Biochemist: The target is a protein N-acetyltransferase of the RimJ/RimL family from Thalassobacillus: MFIETERLHIRTFTLQDAQLLMENKSRFFLEKKINYTKEWPSDGLLAWLPLYVESLEADNQEFGFGPWYTTVRSGTALVGDIGFKAVSFYKEQREISYSVVASKRGRGYAQEAVSALTAWAFNQHISLITAQCDRYNTPSLQVLKKCGYRLYGKEGTILLFKKERNRHE

The starting antibody Fv, numbered sequentially along each chain, is: VH: EVQLQQSGAELVKPGSSVKISCKTSGDTFESFVMNWVKQSHGKSLEWIGNILPFFDKSRYNQKFKGKATLTVDKSSSTAYIQLNSLTSEDSAVYYCARGGNSKDPFRFFYFGYWGQGTTLTVSS VL: DIVMTQSPASLSASVGDTVTITCRASEFIRYRLTWYQQKQGGSPQLLVYAASKLADAVPSRFSGSGSGTQFSLKINRLQPEDFGTYYCQHVKNYQIAFGGGTKLEIK

Structure prediction before any mutation:
């Protein structure tokens, strides 16, 4: 499953994709026809993937509600990863997390990906998406604000954001 | 920083109902799940259920369906457990508990914040 | 439902001893295993999560290990403040259950 935007393909991990990336990074790049980069995957994504595999094994309807990887629409350059983390035992709430590799930052890719994946989630069973961001991470704060996320709280240096599904539907 | 403050001890008669409160300090109440745990005197912990305040939506351990009702008041950042048709077997300490610090990626694997407990004594 | 079996139910030990407490899950839970300490008159307190990660401010004499269905909590060089009751907990597939507890008493 994938989402196409103006400049991006945003693809979810299959069970096999997640296992392959964890097991053999070079083969993942080769099989997915993605240009090799040392910038990805991050340690954060590698810690995330086992949790996603577990959720899929428990309920195959969790497909798409974990990590996704982002490439340019031409199909060969990796941009980063984006996706959802379960923040409760309730399917209607997810936390969005995203990362753009250093060489691809500053081009609006994060905003484009966040906007598209947020819209996709609200067309599913999701009613609330939260996000968190360190107060000193100005680029990420601007992405969240531009995508319509609203500050609702803080904990230490972490700012807490949310976006609710429009009731118009 | 996050603190969970529970209501005081209760001494009640069999057959009655009781409502125990758990107030959350800080800004995280609405989007974090509140759990309730029973501990009978000298015995193990039992998970009762949880509630997500944003949706006012709850899940229960099957053992406690019909016994416990979980509610919230978002305006006061307070969660409640109501226990009905009380018997001596309901005498216990009741805890509210929440997941860990919002910075911790594993914060939903454990209860990082616990209330002080509320002792319920059901006595004829 | 996943059943957590904790052993031993009680244990007597002296200050300075090393003790090991075990927890077995009836089904595969990977590493979703948490340990709590409860001192008399107090609430449970987090010790270890994700099978082996120490919570903040927990002394390094505590260690957790295991995966799948078999898990252990080890306490080296027991201190007077370590006596109390220890509980394991699983959180998997939106299920939450506690082990029966292990009471650690001074000999």

Structural biologist: All structures and binding outcomes here are computed predictions, and none is an experimental measurement.

Biochemist: What happens with heavy-chain N35→L and K57→S?

Structural biologist: The pair is expected to hurt badly, leaving no reliable binding mode. N35 has no lasting target contact, but K57, in CDR-H2, packs against and hydrogen-bonds to the target's Y90 and forms a salt bridge with its E92. Serine lacks that reach and charge, although either mutation could be responsible.

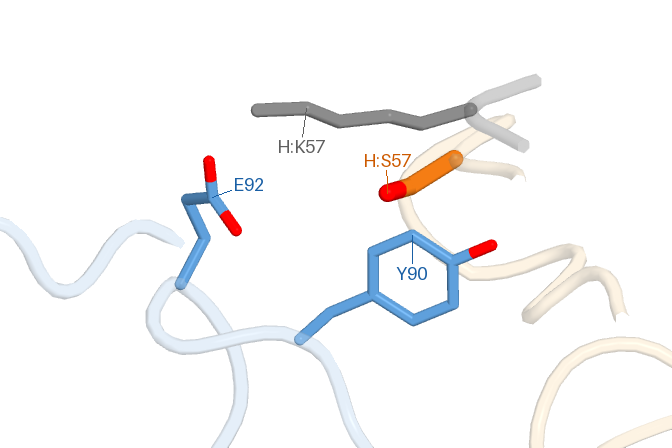
Heavy-chain K57→S, overlaid on the parent's pose near target Y90 and E92, with the old side chain gray, the new one orange and target residues blue. Here and below, any dashes link polar atoms that lie close in one sampled model; the text follows the consensus of the predictions, so the two can differ.

Biochemist: And heavy-chain V33→K with S102→A?

Structural biologist: The calculation disfavors them and cannot place the antibody with confidence. V33 rests against the target's S88 and Y90, where a long, charged lysine may fit poorly. Alanine also removes the hydroxyl that S102 offers the target's E155.

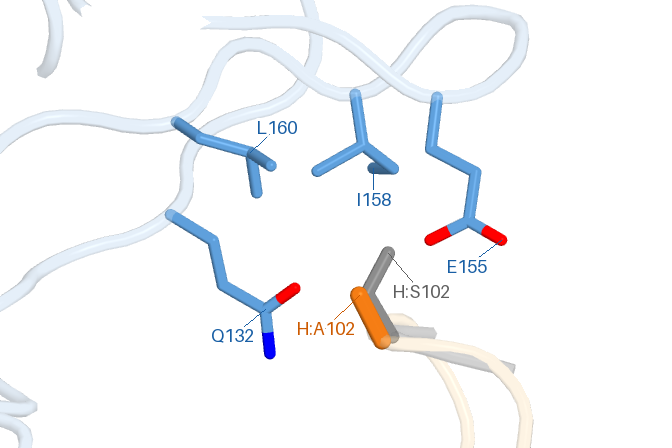
Heavy-chain S102→A, overlaid on the parent's pose near target Q132, E155, I158 and L160.

Biochemist: What about heavy-chain K57→E alone?

Structural biologist: It is predicted to be very harmful, with no dependable pose. Glutamate would put a negative charge beside the target's E92. Both replacements of K57 remove the positive charge, which suggests that the salt bridge matters.

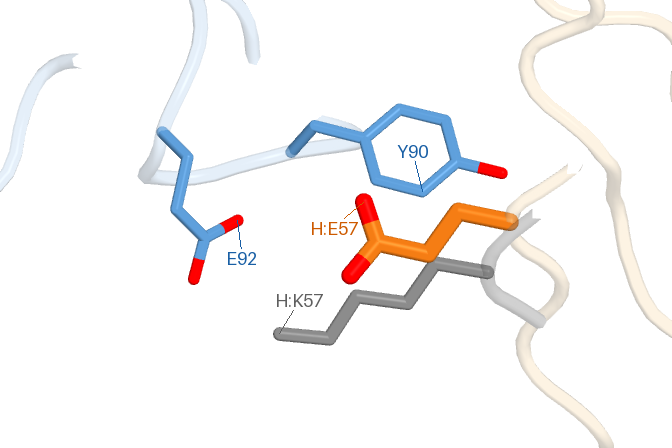
Heavy-chain K57→E with target Y90 and E92.

Biochemist: How does heavy-chain L52→M fare with light-chain R32→Y?

Structural biologist: This candidate is disfavored, and its pose is uncertain. In the parent sequence, L52 packs against the target's Y90 and R32 pairs with its helical E54. Tyrosine cannot keep that salt bridge, but methionine's different shape may also contribute.

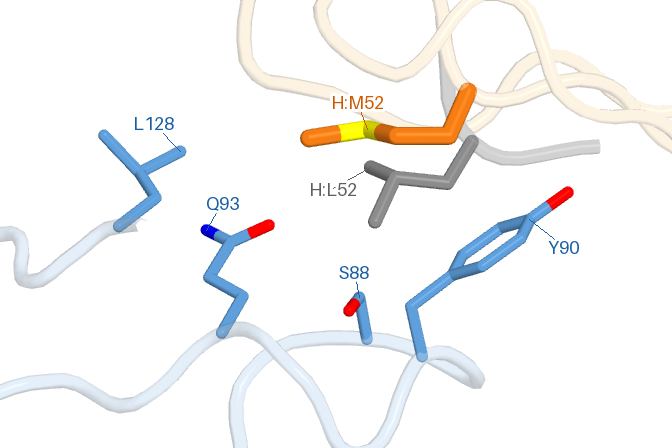
Heavy-chain L52→M with target S88, Y90, Q93 and L128.

Biochemist: Suppose we take heavy-chain N101→S and F108→P, both in CDR-H3.

Structural biologist: Together they are expected to help, and this becomes the parent sequence. Position 101 only grazes the target's E155 either way. Proline keeps phenylalanine's contact with target V87 and gives up A86, while heavy-chain R107 and F109 gain packing on target V87 and F89, respectively. Proline may favor a useful loop shape, though neither mutation is isolated.

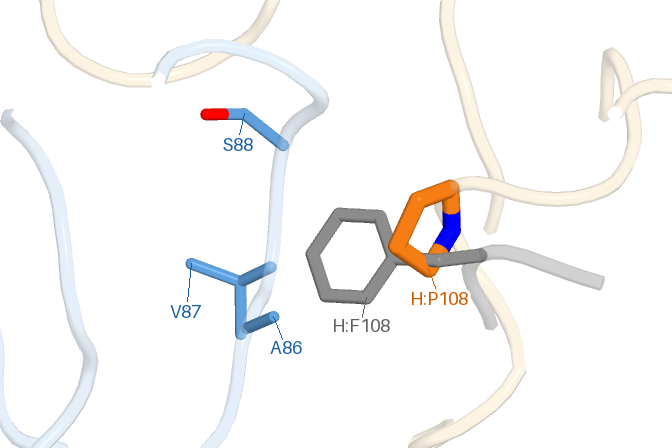
Heavy-chain F108→P with target A86, V87 and S88.

Biochemist: What do heavy-chain E30→D and R98→H do?

Structural biologist: They are predicted to be harmful. The shorter aspartate loses the salt bridge from E30 to the target's K162, and histidine loses arginine's faint contact with target E155. Heavy-chain S102 also loses its hydrogen bonds to E155, and new ones from S101 apparently do not compensate.

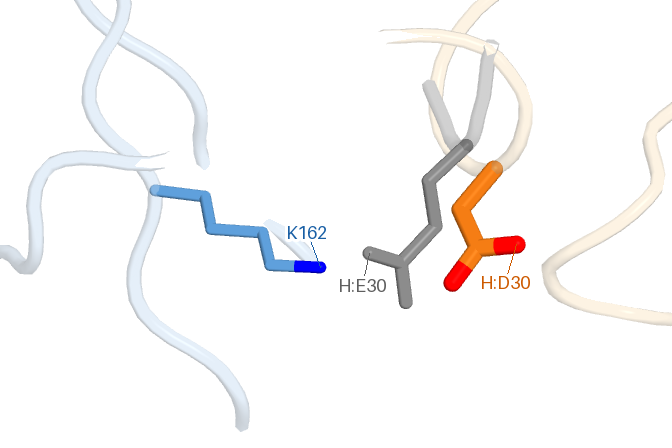
Heavy-chain E30→D with target K162.

Biochemist: And heavy-chain Y113→G alongside light-chain Y31→F?

Structural biologist: The calculation strongly disfavors them and finds no trustworthy pose. Y113 hydrogen-bonds to the target's E155, and light-chain Y31 to its E54. Each mutation strips away a hydroxyl suited to a carboxylate, and glycine removes the ring too.

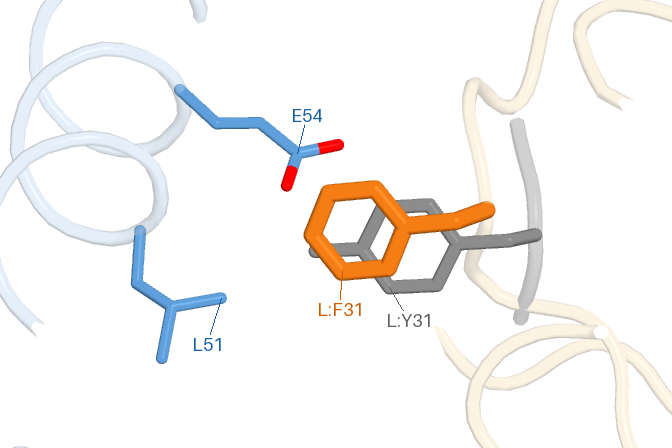
Light-chain Y31→F with target L51 and E54.

Biochemist: What about heavy-chain S31→Y, in CDR-H1?

Structural biologist: That is expected to help greatly, and it joins the parent sequence. Serine hydrogen-bonds to the target's Y152. Tyrosine instead packs against target L128, Y152 and K162, hydrogen-bonds to K162 and E164, and keeps the backbone bond to Q93. A ring with a polar tip seems well matched to this partly hydrophobic, partly charged strand surface. Heavy-chain E30 loses its salt bridge to K162, but also its unfavorable closeness to E164.

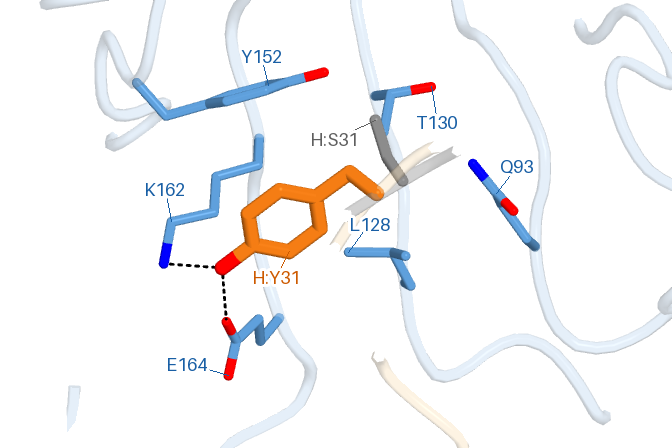
Heavy-chain S31→Y with target Q93, L128, T130, Y152, K162 and E164.

Biochemist: And nearby, heavy-chain D27→M?

Structural biologist: It is predicted to be very harmful. Aspartate only brushes the target's Y152, and methionine makes no stable contact. Heavy-chain Y31 loses its backbone bond to target Q93, but other contacts appear, so the interface does not explain so large a penalty.

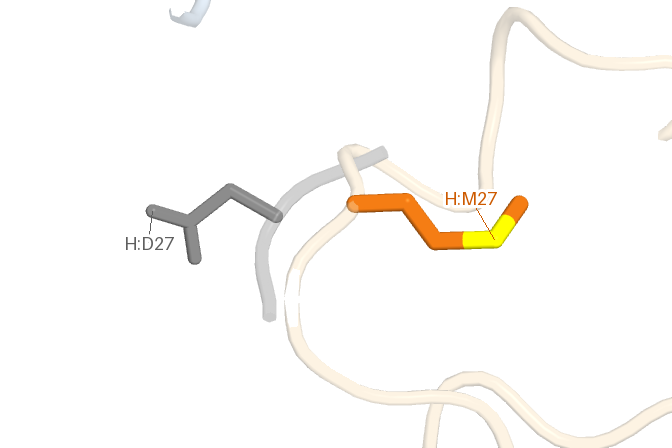
Heavy-chain D27→M, with the old binder overlaid on the new pose and no target residue close enough to draw.

Biochemist: How about heavy-chain T28→H with S102→Y?

Structural biologist: The pair is strongly disfavored, with no convincing placement on the target. T28 packs against the target's E155, while S102 lightly touches its Q132 and I158. Larger rings could crowd either site. Alanine at 102 also belongs to a disfavored pair, so size may not be the whole story.

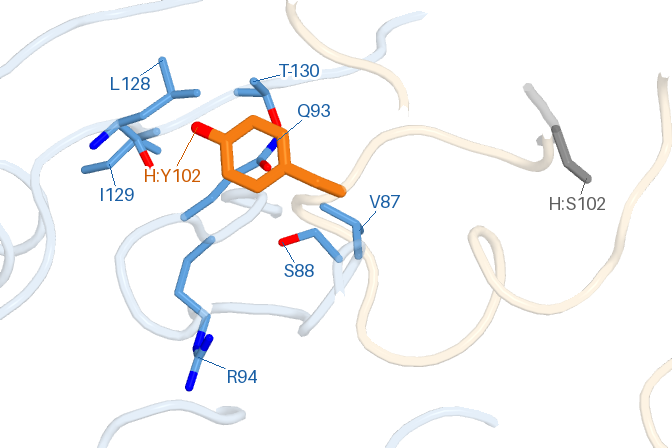
Heavy-chain S102→Y, overlaid on the parent's pose near target V87, S88, Q93, R94, L128, I129 and T130.

Biochemist: What does heavy-chain F55→Y do?

Structural biologist: It is predicted to be harmless but no improvement, so the parent sequence stays. Tyrosine keeps the packing on the target's E92 and adds hydrogen bonds to target S127 and the backbone of E92 and L128. These may merely replace bonds to water.

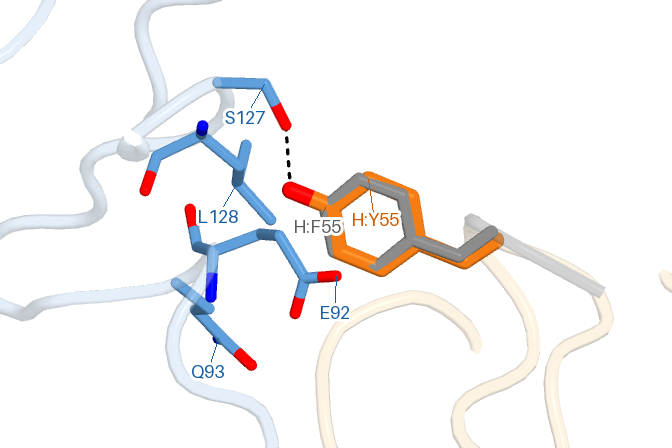
Heavy-chain F55→Y with target E92, Q93, S127 and L128.

Biochemist: And heavy-chain L52→P with Y113→F?

Structural biologist: They are expected to hurt severely. Proline still packs against the target's Y90, but phenylalanine loses the hydrogen bond to its E155. Heavy-chain R59 also loses its backbone bond to Y90, and F109 its packing on target F89. The missing hydroxyl or a distorted CDR-H2 could account for the result.

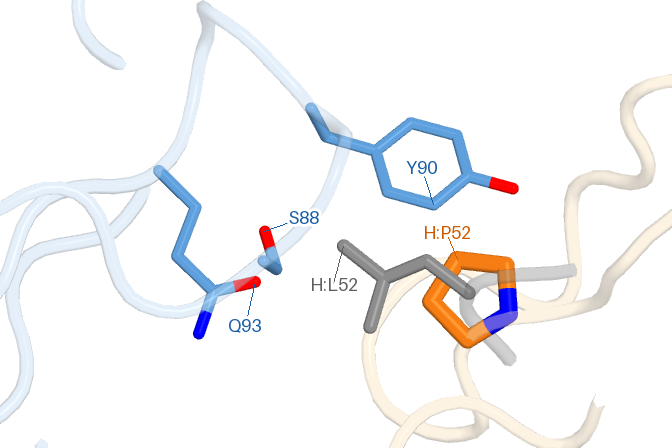
Heavy-chain L52→P with target S88, Y90 and Q93.

Biochemist: What about heavy-chain F55→Q with light-chain Y31→L?

Structural biologist: The calculation is essentially indifferent, and neither is kept. Glutamine still packs against the target's E92 and adds a hydrogen bond to its S127. Leucine replaces tyrosine's glancing contacts along the target helix with a backbone bond to E54, while light-chain R30 loses its salt bridge there. Neither ring appears essential in this parent sequence.

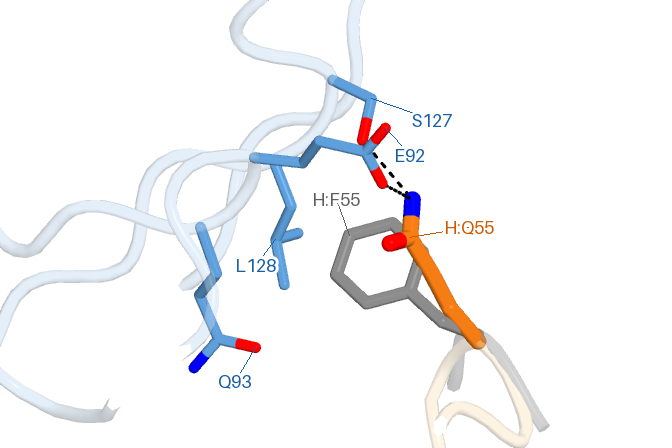
Heavy-chain F55→Q with target E92, Q93, S127 and L128.

Biochemist: How do heavy-chain N50→Y and Y113→W fare?

Structural biologist: They are predicted to be very harmful. Tyrosine trades asparagine's hydrogen bonds to the target's Y90 for packing on its F89, and tryptophan touches target E155 without hydrogen-bonding. The pose shifts, and heavy-chain K57 loses its bonds to target Y90 and E92. Every Y113 replacement removes the hydroxyl and fares badly, which is suggestive, but each comes with another mutation.

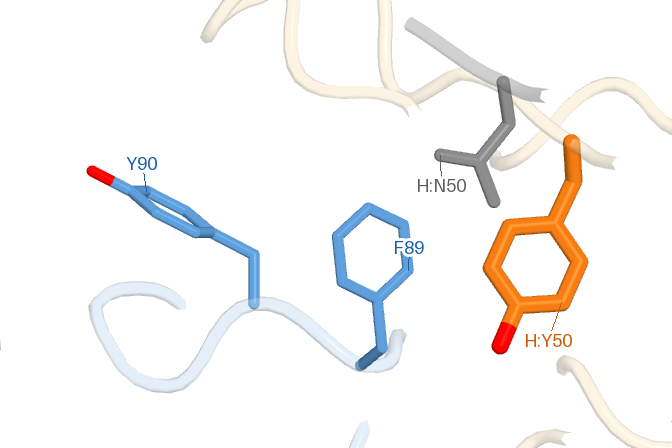
Heavy-chain N50→Y with target F89 and Y90.

Biochemist: And heavy-chain S101→P with F109→Y?

Structural biologist: The calculation favors them, and both enter the parent sequence. Proline gives up serine's hydrogen bond to the target's E155 but packs against E155, I158 and L160, while heavy-chain T28 gains a hydrogen bond to E155. Tyrosine keeps contact with target F89 but loses V87 and S88. Covering the hydrophobic I158 and L160 plausibly helps, though the credit cannot be divided.

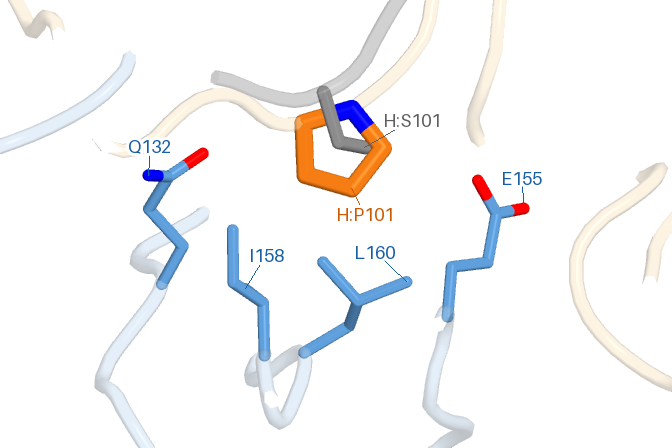
Heavy-chain S101→P with target Q132, E155, I158 and L160.

Biochemist: What about heavy-chain G100→P?

Structural biologist: It is expected to hurt. Glycine's slight contact with the target's E155 disappears, heavy-chain P101 loses target I158, and heavy-chain K103 loses its salt bridge to target D134. Despite new contacts elsewhere, the loop probably needs glycine's backbone freedom here.

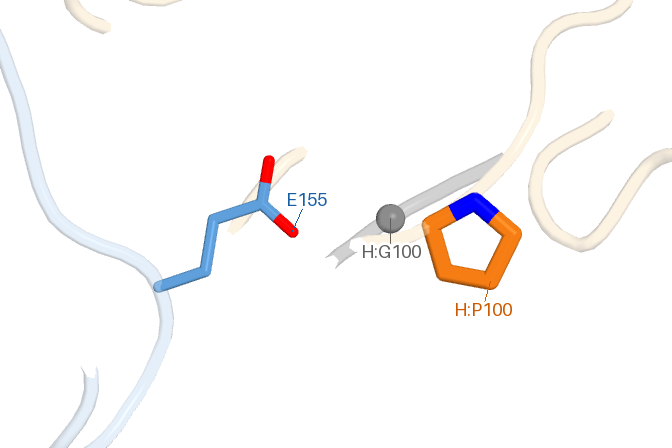
Heavy-chain G100→P with target E155.

Biochemist: Which sequence comes out best overall?

Structural biologist: The one carrying heavy-chain S31→Y, N101→P (by way of serine), F108→P and F109→Y. It is strongly favored over the start and has a confidently predicted interface: VH: EVQLQQSGAELVKPGSSVKISCKTSGDTFEYFVMNWVKQSHGKSLEWIGNILPFFDKSRYNQKFKGKATLTVDKSSSTAYIQLNSLTSEDSAVYYCARGGPSKDPFRPYYFGYWGQGTTLTVSS VL: DIVMTQSPASLSASVGDTVTITCRASEFIRYRLTWYQQKQGGSPQLLVYAASKLADAVPSRFSGSGSGTQFSLKINRLQPEDFGTYYCQHVKNYQIAFGGGTKLEIK

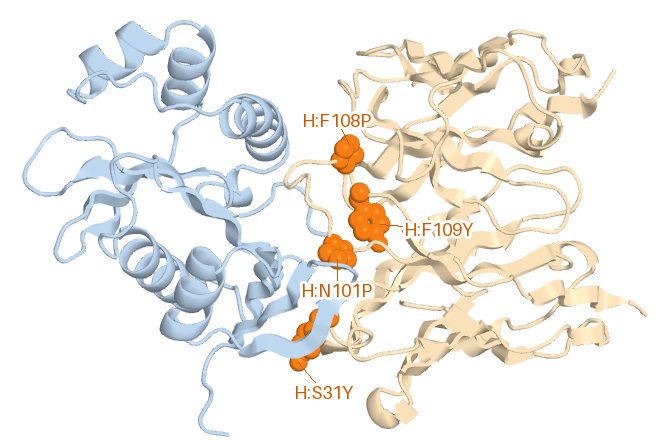
The final complex, with the target pale blue, the binder pale orange and side chains that differ from the start as orange spheres.

Biochemist: So what does this target want from a binder?

Structural biologist: The predictions favor a close grip on its F89–Y90 loop, with nonpolar packing from heavy-chain V33 and L52, polar bonds from N50 and R59, and a positive K57 beside target E92. Heavy-chain Y109 and light-chain V91, Y94 and I96 surround target F89.

On the target's strands, they favor tyrosine at heavy-chain 31 against L128, Y152 and K162, the clearest single gain, and a compact nonpolar residue at heavy-chain 101 over I158 and L160. The acidic sites take hydrogen-bond donors or positive charges: heavy-chain T28, R98 and Y113 for target E155, heavy-chain K103 for target D134, and light-chain R30 and R32 for target E54.

Heavy-chain 55 looks tolerant, and extra hydrogen bonds there bring no predicted gain. The calculations argue against glutamate at heavy-chain 57, methionine at 27 and proline at 100. Less certainly, since the evidence comes from paired mutations, they warn against bulk at heavy-chain 50 or 102 and against losing the hydroxyl of heavy-chain Y113.